We began with a 73-residue helical minibinder that had no settled place on its target, a LURP-one-related family protein from Leuconostoc: the model could not say with confidence how the two fitted together. Every structure and binding effect here was computed, not measured, and may be mistaken.

The target sequence was: MKHLLMRQHLFSLGGKFDITDDSENTRYTVSGSTFSIPKYFDILDLNSIPIARLTHQVFTFLPKFKLIINEFPEEVEIIKRFSFLKPRYEIEGLGLSVEGNIWDMNFAILQDGREISSVDQRWLAMTSTYDIKIEDESLESVVVAVVVAIDYVKAQSHNSSSASS

The starting binder was: SVREELIELAAKYDKYGESLGEFAEQLFFISQYIKKATKEQADEILDEVIESAREDGFTDEEAEEKLLRALRQ

Each trial made a few swaps in the template, meaning the best design up to that point, and was judged against it. Swaps were always in the binder, and I will say so whenever a residue belongs to the target.

Trial 1, Q26W/D56I, underperformed the starting design in silico. Polar side chains on helices 2 and 3 gave way to hydrophobic ones, but the binder still found no clear seat, leaving no contacts to explain the result.

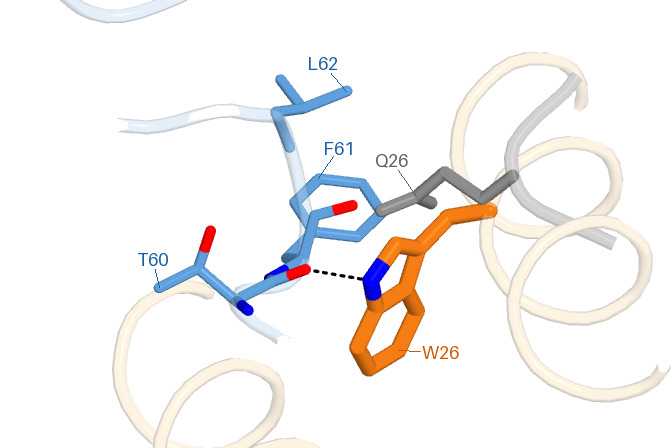
Q26W near target T60, F61 and L62, with the old binder laid onto the new pose, the old side chain gray, the new one orange and target residues blue. Throughout, dashed lines are the polar contacts of just the one model drawn; the description keeps to bonds found in a majority of the models.

Trial 2, G17P/V49I, outperformed the start in silico and became the template. The binder now had a defined position, with I49 on helix 3 resting against target F61 and F82, while P17, in a loop, only grazed target S161. Isoleucine's extra carbon plausibly suited those aromatic rings, and proline may have stiffened the loop, but neither swap was tested alone.

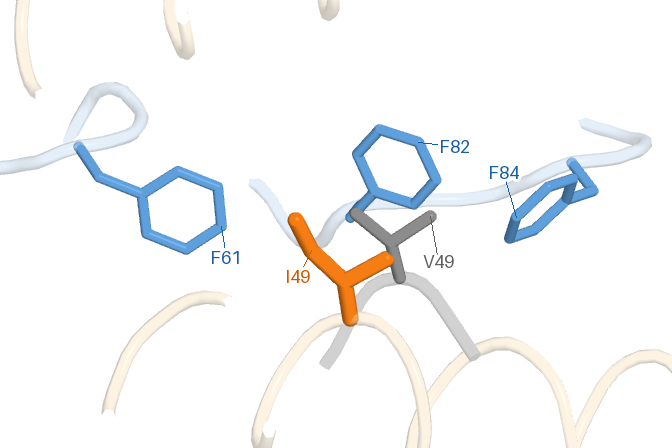
V49I beside target F61, F82 and F84.

With E22D/Q26G, trial 3 was far less likely to bind, by the model. On helix 2, E22 had formed a salt bridge with target K80 and touched target P87, while Q26 had lain against target F82 and hydrogen-bonded to the backbone of target S83. The variant could not be placed reliably, perhaps because glycine removed that side chain and loosened the helix.

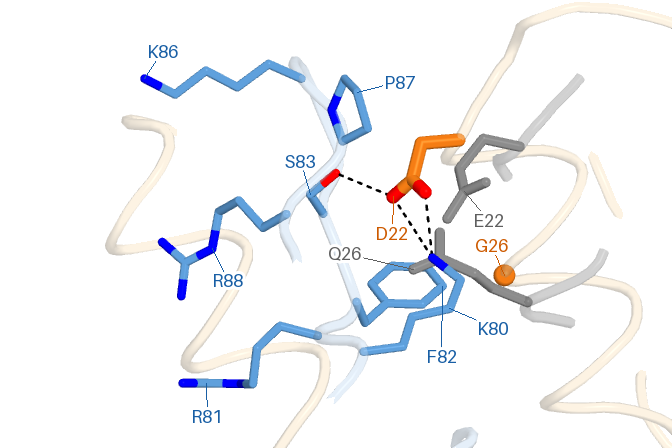
E22D/Q26G with target K80, F82, S83 and P87.

Trial 4 made E25G/F58L and underperformed in silico. E25 on helix 2 had leaned on target W103 and hydrogen-bonded to target S157, whereas glycine held no lasting contact. At loop position 58, leucine still met target F84 and L85. That suggested the glutamate was the greater loss, without proving it.

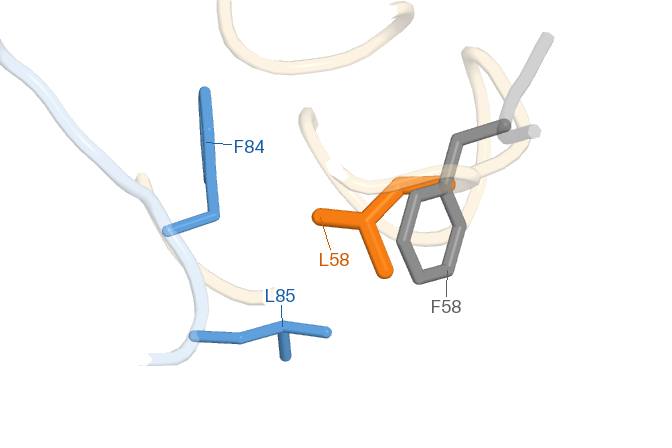
F58L by target F84 and L85, with the old binder overlaid on the new pose.

F23M/I49L, in trial 5, came out about level in silico, so the template stayed. Methionine on helix 2 touched target F82 and F84, as phenylalanine had. L49 kept target F82 but let go of target F61, and binder E25 gained a salt bridge to target K80. This greasy patch apparently tolerated some exchange among similar hydrophobic side chains.

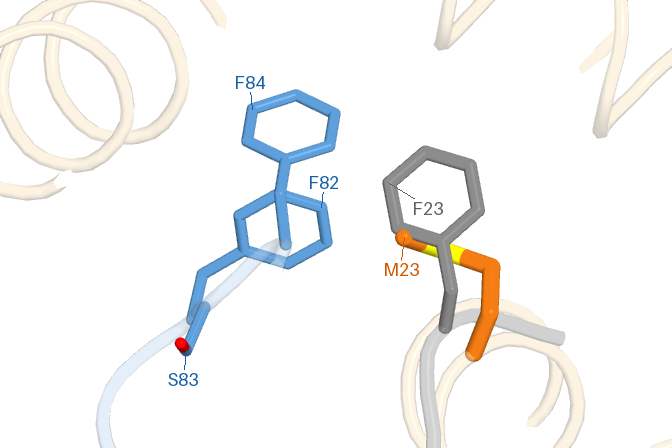
F23M next to target F82, S83 and F84.

Trial 6, E22D/I30V/D56E, was more likely to bind, by the model, and all three swaps were carried forward. D22 kept its predecessor's contacts, and V30 on helix 2 stayed against target F61 and F82. D56 had hydrogen-bonded to the backbone of target F84, touched target L85 and paired with target R88. E56 gave up that salt bridge but lay along the target loop, bonding to its backbone at F84, L85 and K86. The longer side chain probably brought its carboxylate within reach of those amides, though the gain belonged to the swaps together.

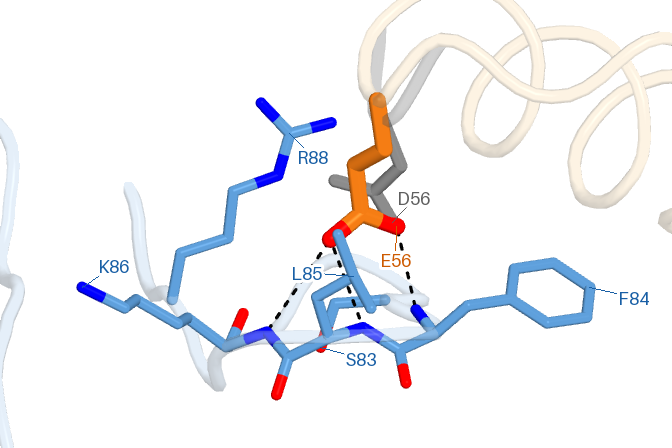
D56E with the target loop from S83 to K86, and target R88.

Trial 7, Q26A/I45L/E56D, underperformed badly in silico. Q26 had met target L62, K80, F82 and S83, I45 on helix 3 had touched target F61, and E56 had held the loop backbone. No dependable arrangement survived. Trimming both polar side chains may have released the target loop.

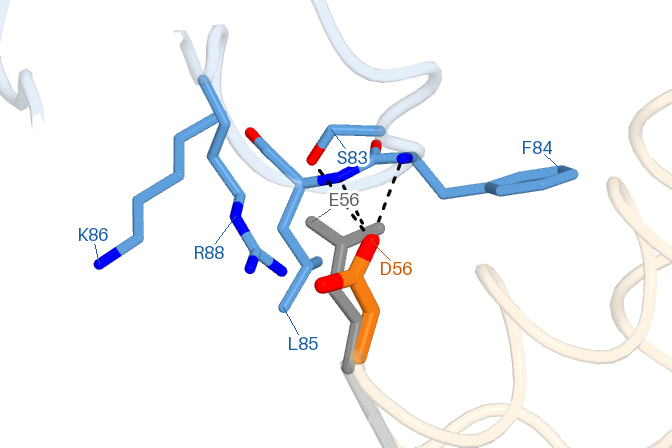
E56D alongside target F84, L85, K86 and R88.

V30Y/E56H left trial 8 much less likely to bind, by the model. The binder shifted, Y30 made no consistent contact where valine had met target F61 and F82, and H56 touched only target L85, without the backbone hydrogen bonds. Tyrosine was possibly too bulky, and histidine a poor substitute for a carboxylate.

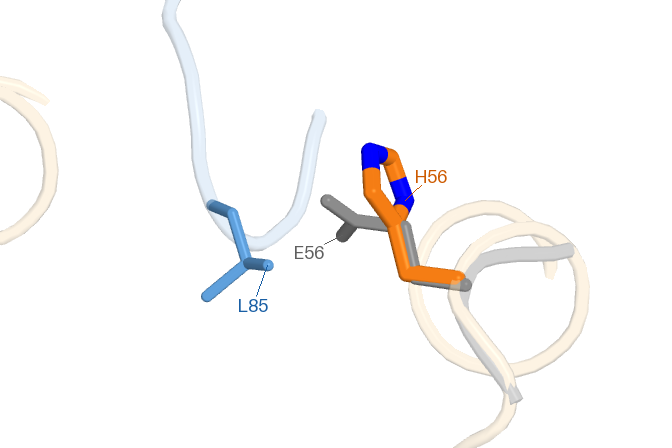
E56H near target L85, with the old binder superimposed on the new pose.

Trial 9 introduced F23D/Q26K and underperformed by a wide margin in silico. K26 still reached target F82 and the backbone of target S83, but D23 lost phenylalanine's hold on target F82 and F84. Putting a charge beside those rings was a likely cost, since a carboxylate pays heavily for leaving water.

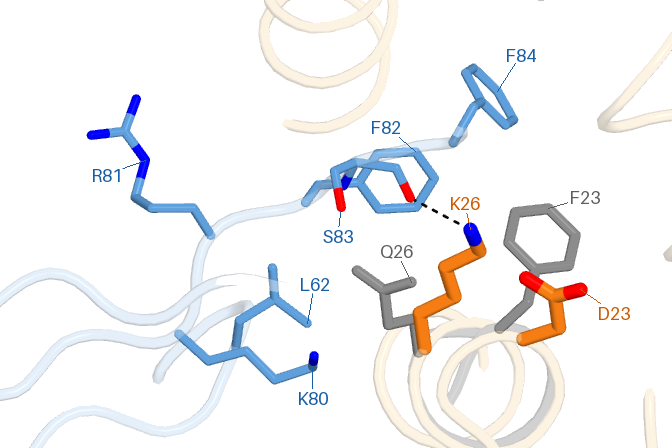
F23D/Q26K among target K80, F82, S83 and F84.

In trial 10, E18L/I45M outperformed the template in silico and replaced it. Loop residue E18 had merely brushed target S161. Leucine nestled against target F84, L85, K86 and P87, and its backbone hydrogen-bonded to that of target L85. Helix 1 joined in, with binder L6 on target F84 and binder L9 and A10 on target L85, although D22 lost its salt bridge to target K80. M45 simply kept target F61, so fuller burial of the target's hydrophobic loop seemed the likelier explanation.

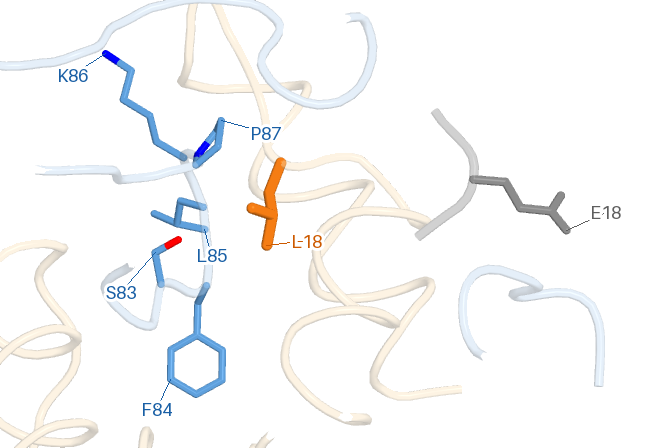
E18L with target F84, L85, K86 and P87, the old binder laid onto the new pose.

Trial 11, Q26S/E56I, was far less likely to bind, by the model. Both original side chains had hydrogen-bonded to the target loop's backbone, and without them the binder's position became uncertain. Serine may have been too short, and an isoleucine side chain cannot form such bonds at all.

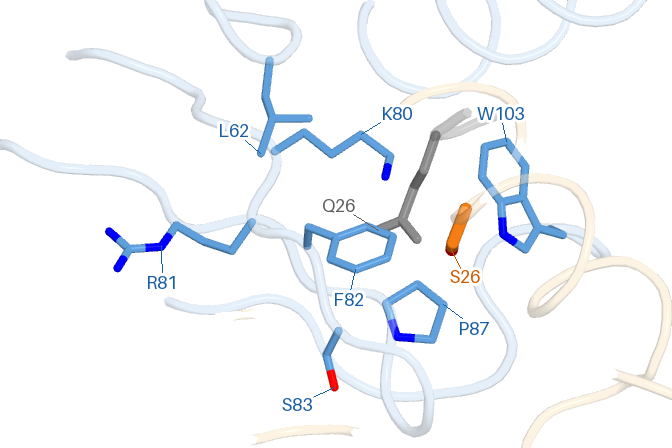
Q26S amid target L62, K80, F82 and S83.

Y33Q/I49V/S52G, in trial 12, strongly underperformed in silico. On helix 2, Q33 kept tyrosine's contact with target F61 but not target T60. V49 still met target F61 and F82, and added target F84. S52 on helix 3 had hydrogen-bonded to target R88 and the backbone of target F82, which glycine only skimmed. Helix 1 contacts went too, so several losses may have added up.

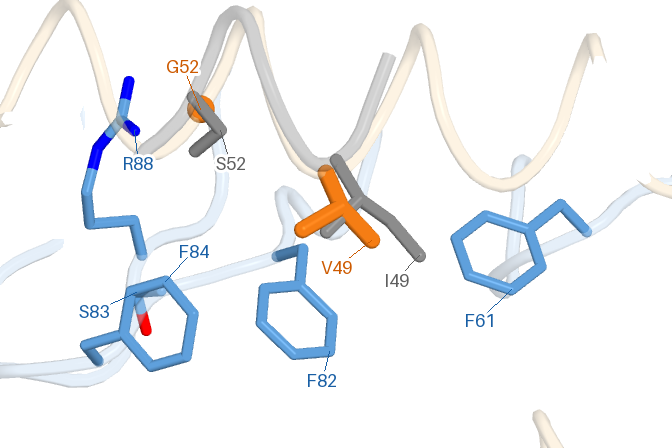
I49V/S52G beside target F61, F82, F84 and R88.

Trial 13 combined Y33V/I49W and was much less likely to bind, by the model. Y33 had covered target T60 and F61, and I49 had sat against target F61 and F82. The variant had no trustworthy placement. Valine perhaps covered too little, while tryptophan crowded a space suited to something smaller.

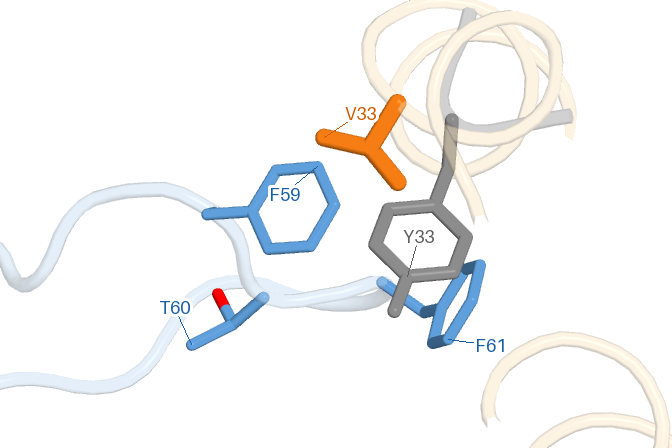
Y33V near target F59, T60 and F61.

Trial 14, Y16Q/V30D, underperformed heavily in silico. Loop residue Y16 had rested on target E99 and G100, and V30 on target F61 and F82. The model could no longer settle on a complex. As at position 23, an aspartate facing aromatic rings was a plausible cause, though losing the tyrosine could also have mattered.

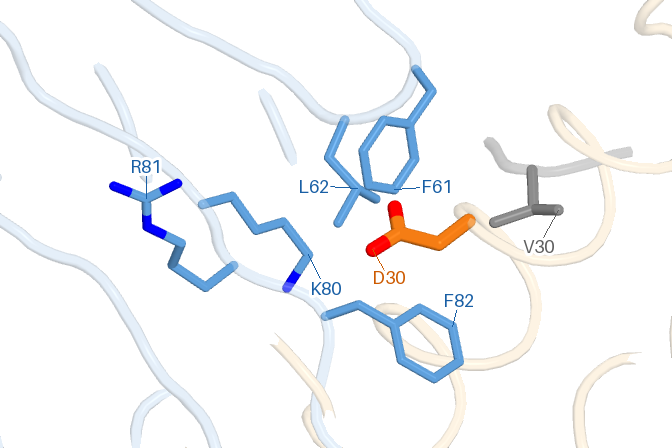
V30D by target F61, L62 and F82, with the variant laid onto the earlier design's pose.

With Y16P/E56D, trial 15 was less likely to bind, by the model. Proline lost touch with target E99 and G100. D56 still contacted target L85 but bonded to the backbone only at target F84, and helix 1 contacts fell away, even as D22 regained target K80. This again fitted a preference for glutamate's reach.

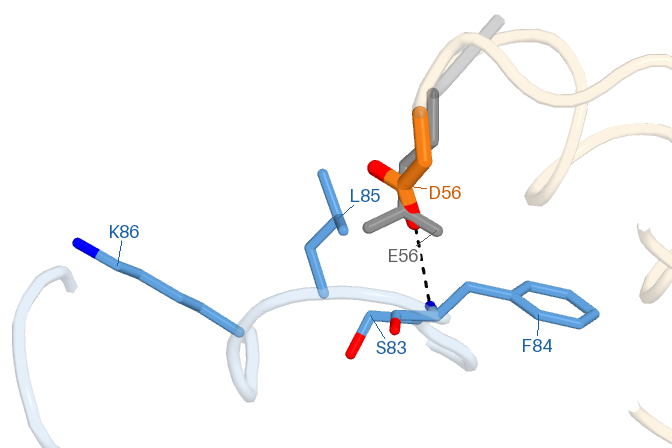
E56D with target S83, F84, L85 and K86.

Trial 16 brought G21R/F29I, both on helix 2, and underperformed sharply in silico. Arginine, like glycine before it, hardly met target W103. F29 had spanned the target's L62 and P63 and its helical residues V153, Q156 and S157, whereas isoleucine reached only target F61 and L62. Losing that bridge probably hurt, and binder E55 also came near the like charge of target E90.

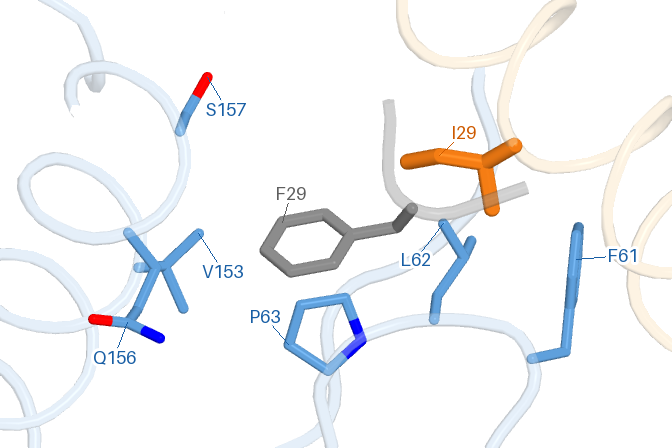
F29I among target F61, L62, P63, V153, Q156 and S157.

S52A/E56D/F58Y made trial 17 far less likely to bind, by the model. A52 traded serine's hydrogen bonds for nonpolar contact with target F82 and F84. D56 gained a salt bridge to target R88 but lost the backbone of target K86. Y58 kept target F84 yet left target L85, as did binder L9 and A10. The new contacts apparently could not make up for a less enclosed loop.

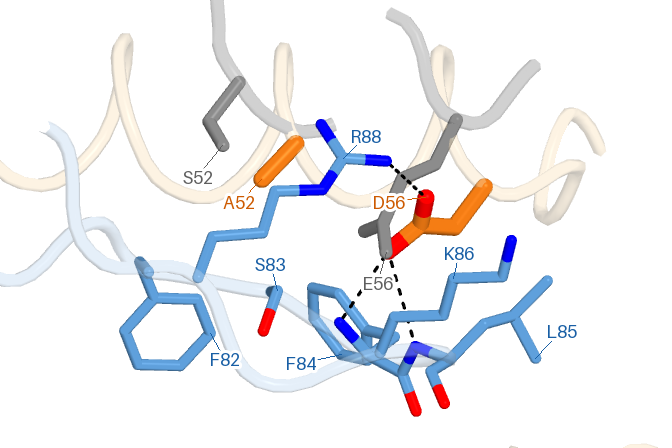
S52A/E56D beside target F82, F84, L85, K86 and R88.

Trial 18, D14L/Q26G, greatly underperformed in silico. Loop residue D14 had only a glancing contact with target L85 and K86, while Q26 had engaged target F82 and S83. As with the earlier glycine at 26, the binder had no convincing position, which pointed to the glutamine without isolating it.

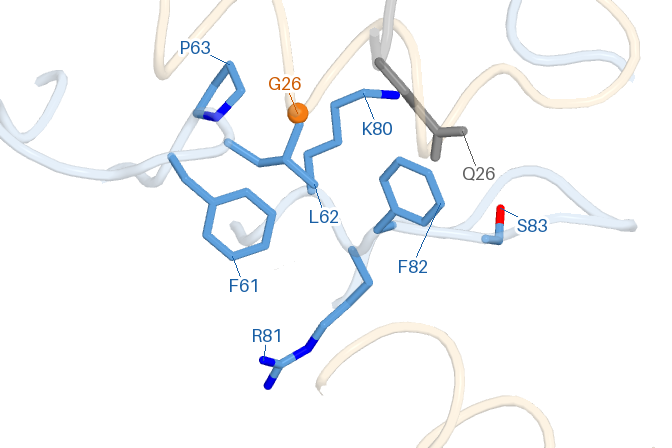
Q26G near target L62, K80, F82 and S83, with the variant overlaid on the earlier design's pose.

The best design overall was therefore the template from trial 10, carrying G17P/E18L/E22D/I30V/I45M/V49I/D56E. It far outperformed the start in silico, and its interface was predicted with confidence.

Its sequence was: SVREELIELAAKYDKYPLSLGDFAEQLFFVSQYIKKATKEQADEMLDEIIESAREEGFTDEEAEEKLLRALRQ

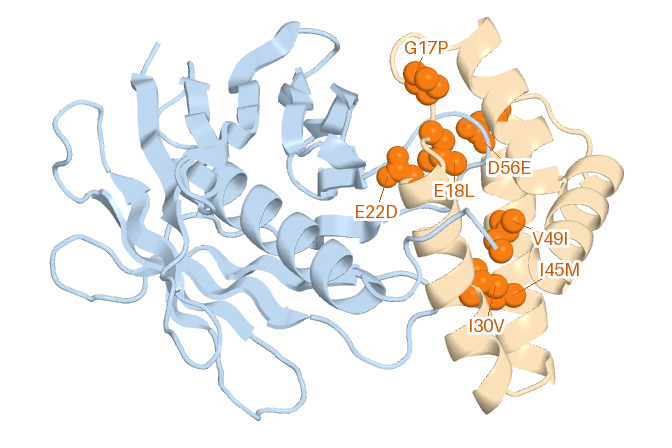
The whole final complex, with the target pale blue, the binder pale orange and side chains that differ from the start as orange spheres.

So what did this target want? The predictions favored a hydrophobic cradle for its loops. Binder L18, F23 and F58, helped by helix 1, gathered around target F84 and L85. Medium-sized aliphatic side chains at binder positions 30 and 49 met target F61 and F82, with binder Y33 and M45 adding cover on the former. The ring of binder F29 reached from a target loop to a target helix.

They also favored polar side chains of suitable length: glutamine at 26, serine at 52 and glutamate at 56 to hydrogen-bond with the target backbone from F82 to K86, and glutamate at 25 to engage target K80 and S157.

Because swaps always came in groups, the cautions remained inferences. The predictions leaned against charge at binder positions 23 and 30, bulky aromatics at 30 and 49, losing the rings at 16, 29 and 33, and shortening or removing the hydrogen-bonding side chains at 25, 26, 52 and 56.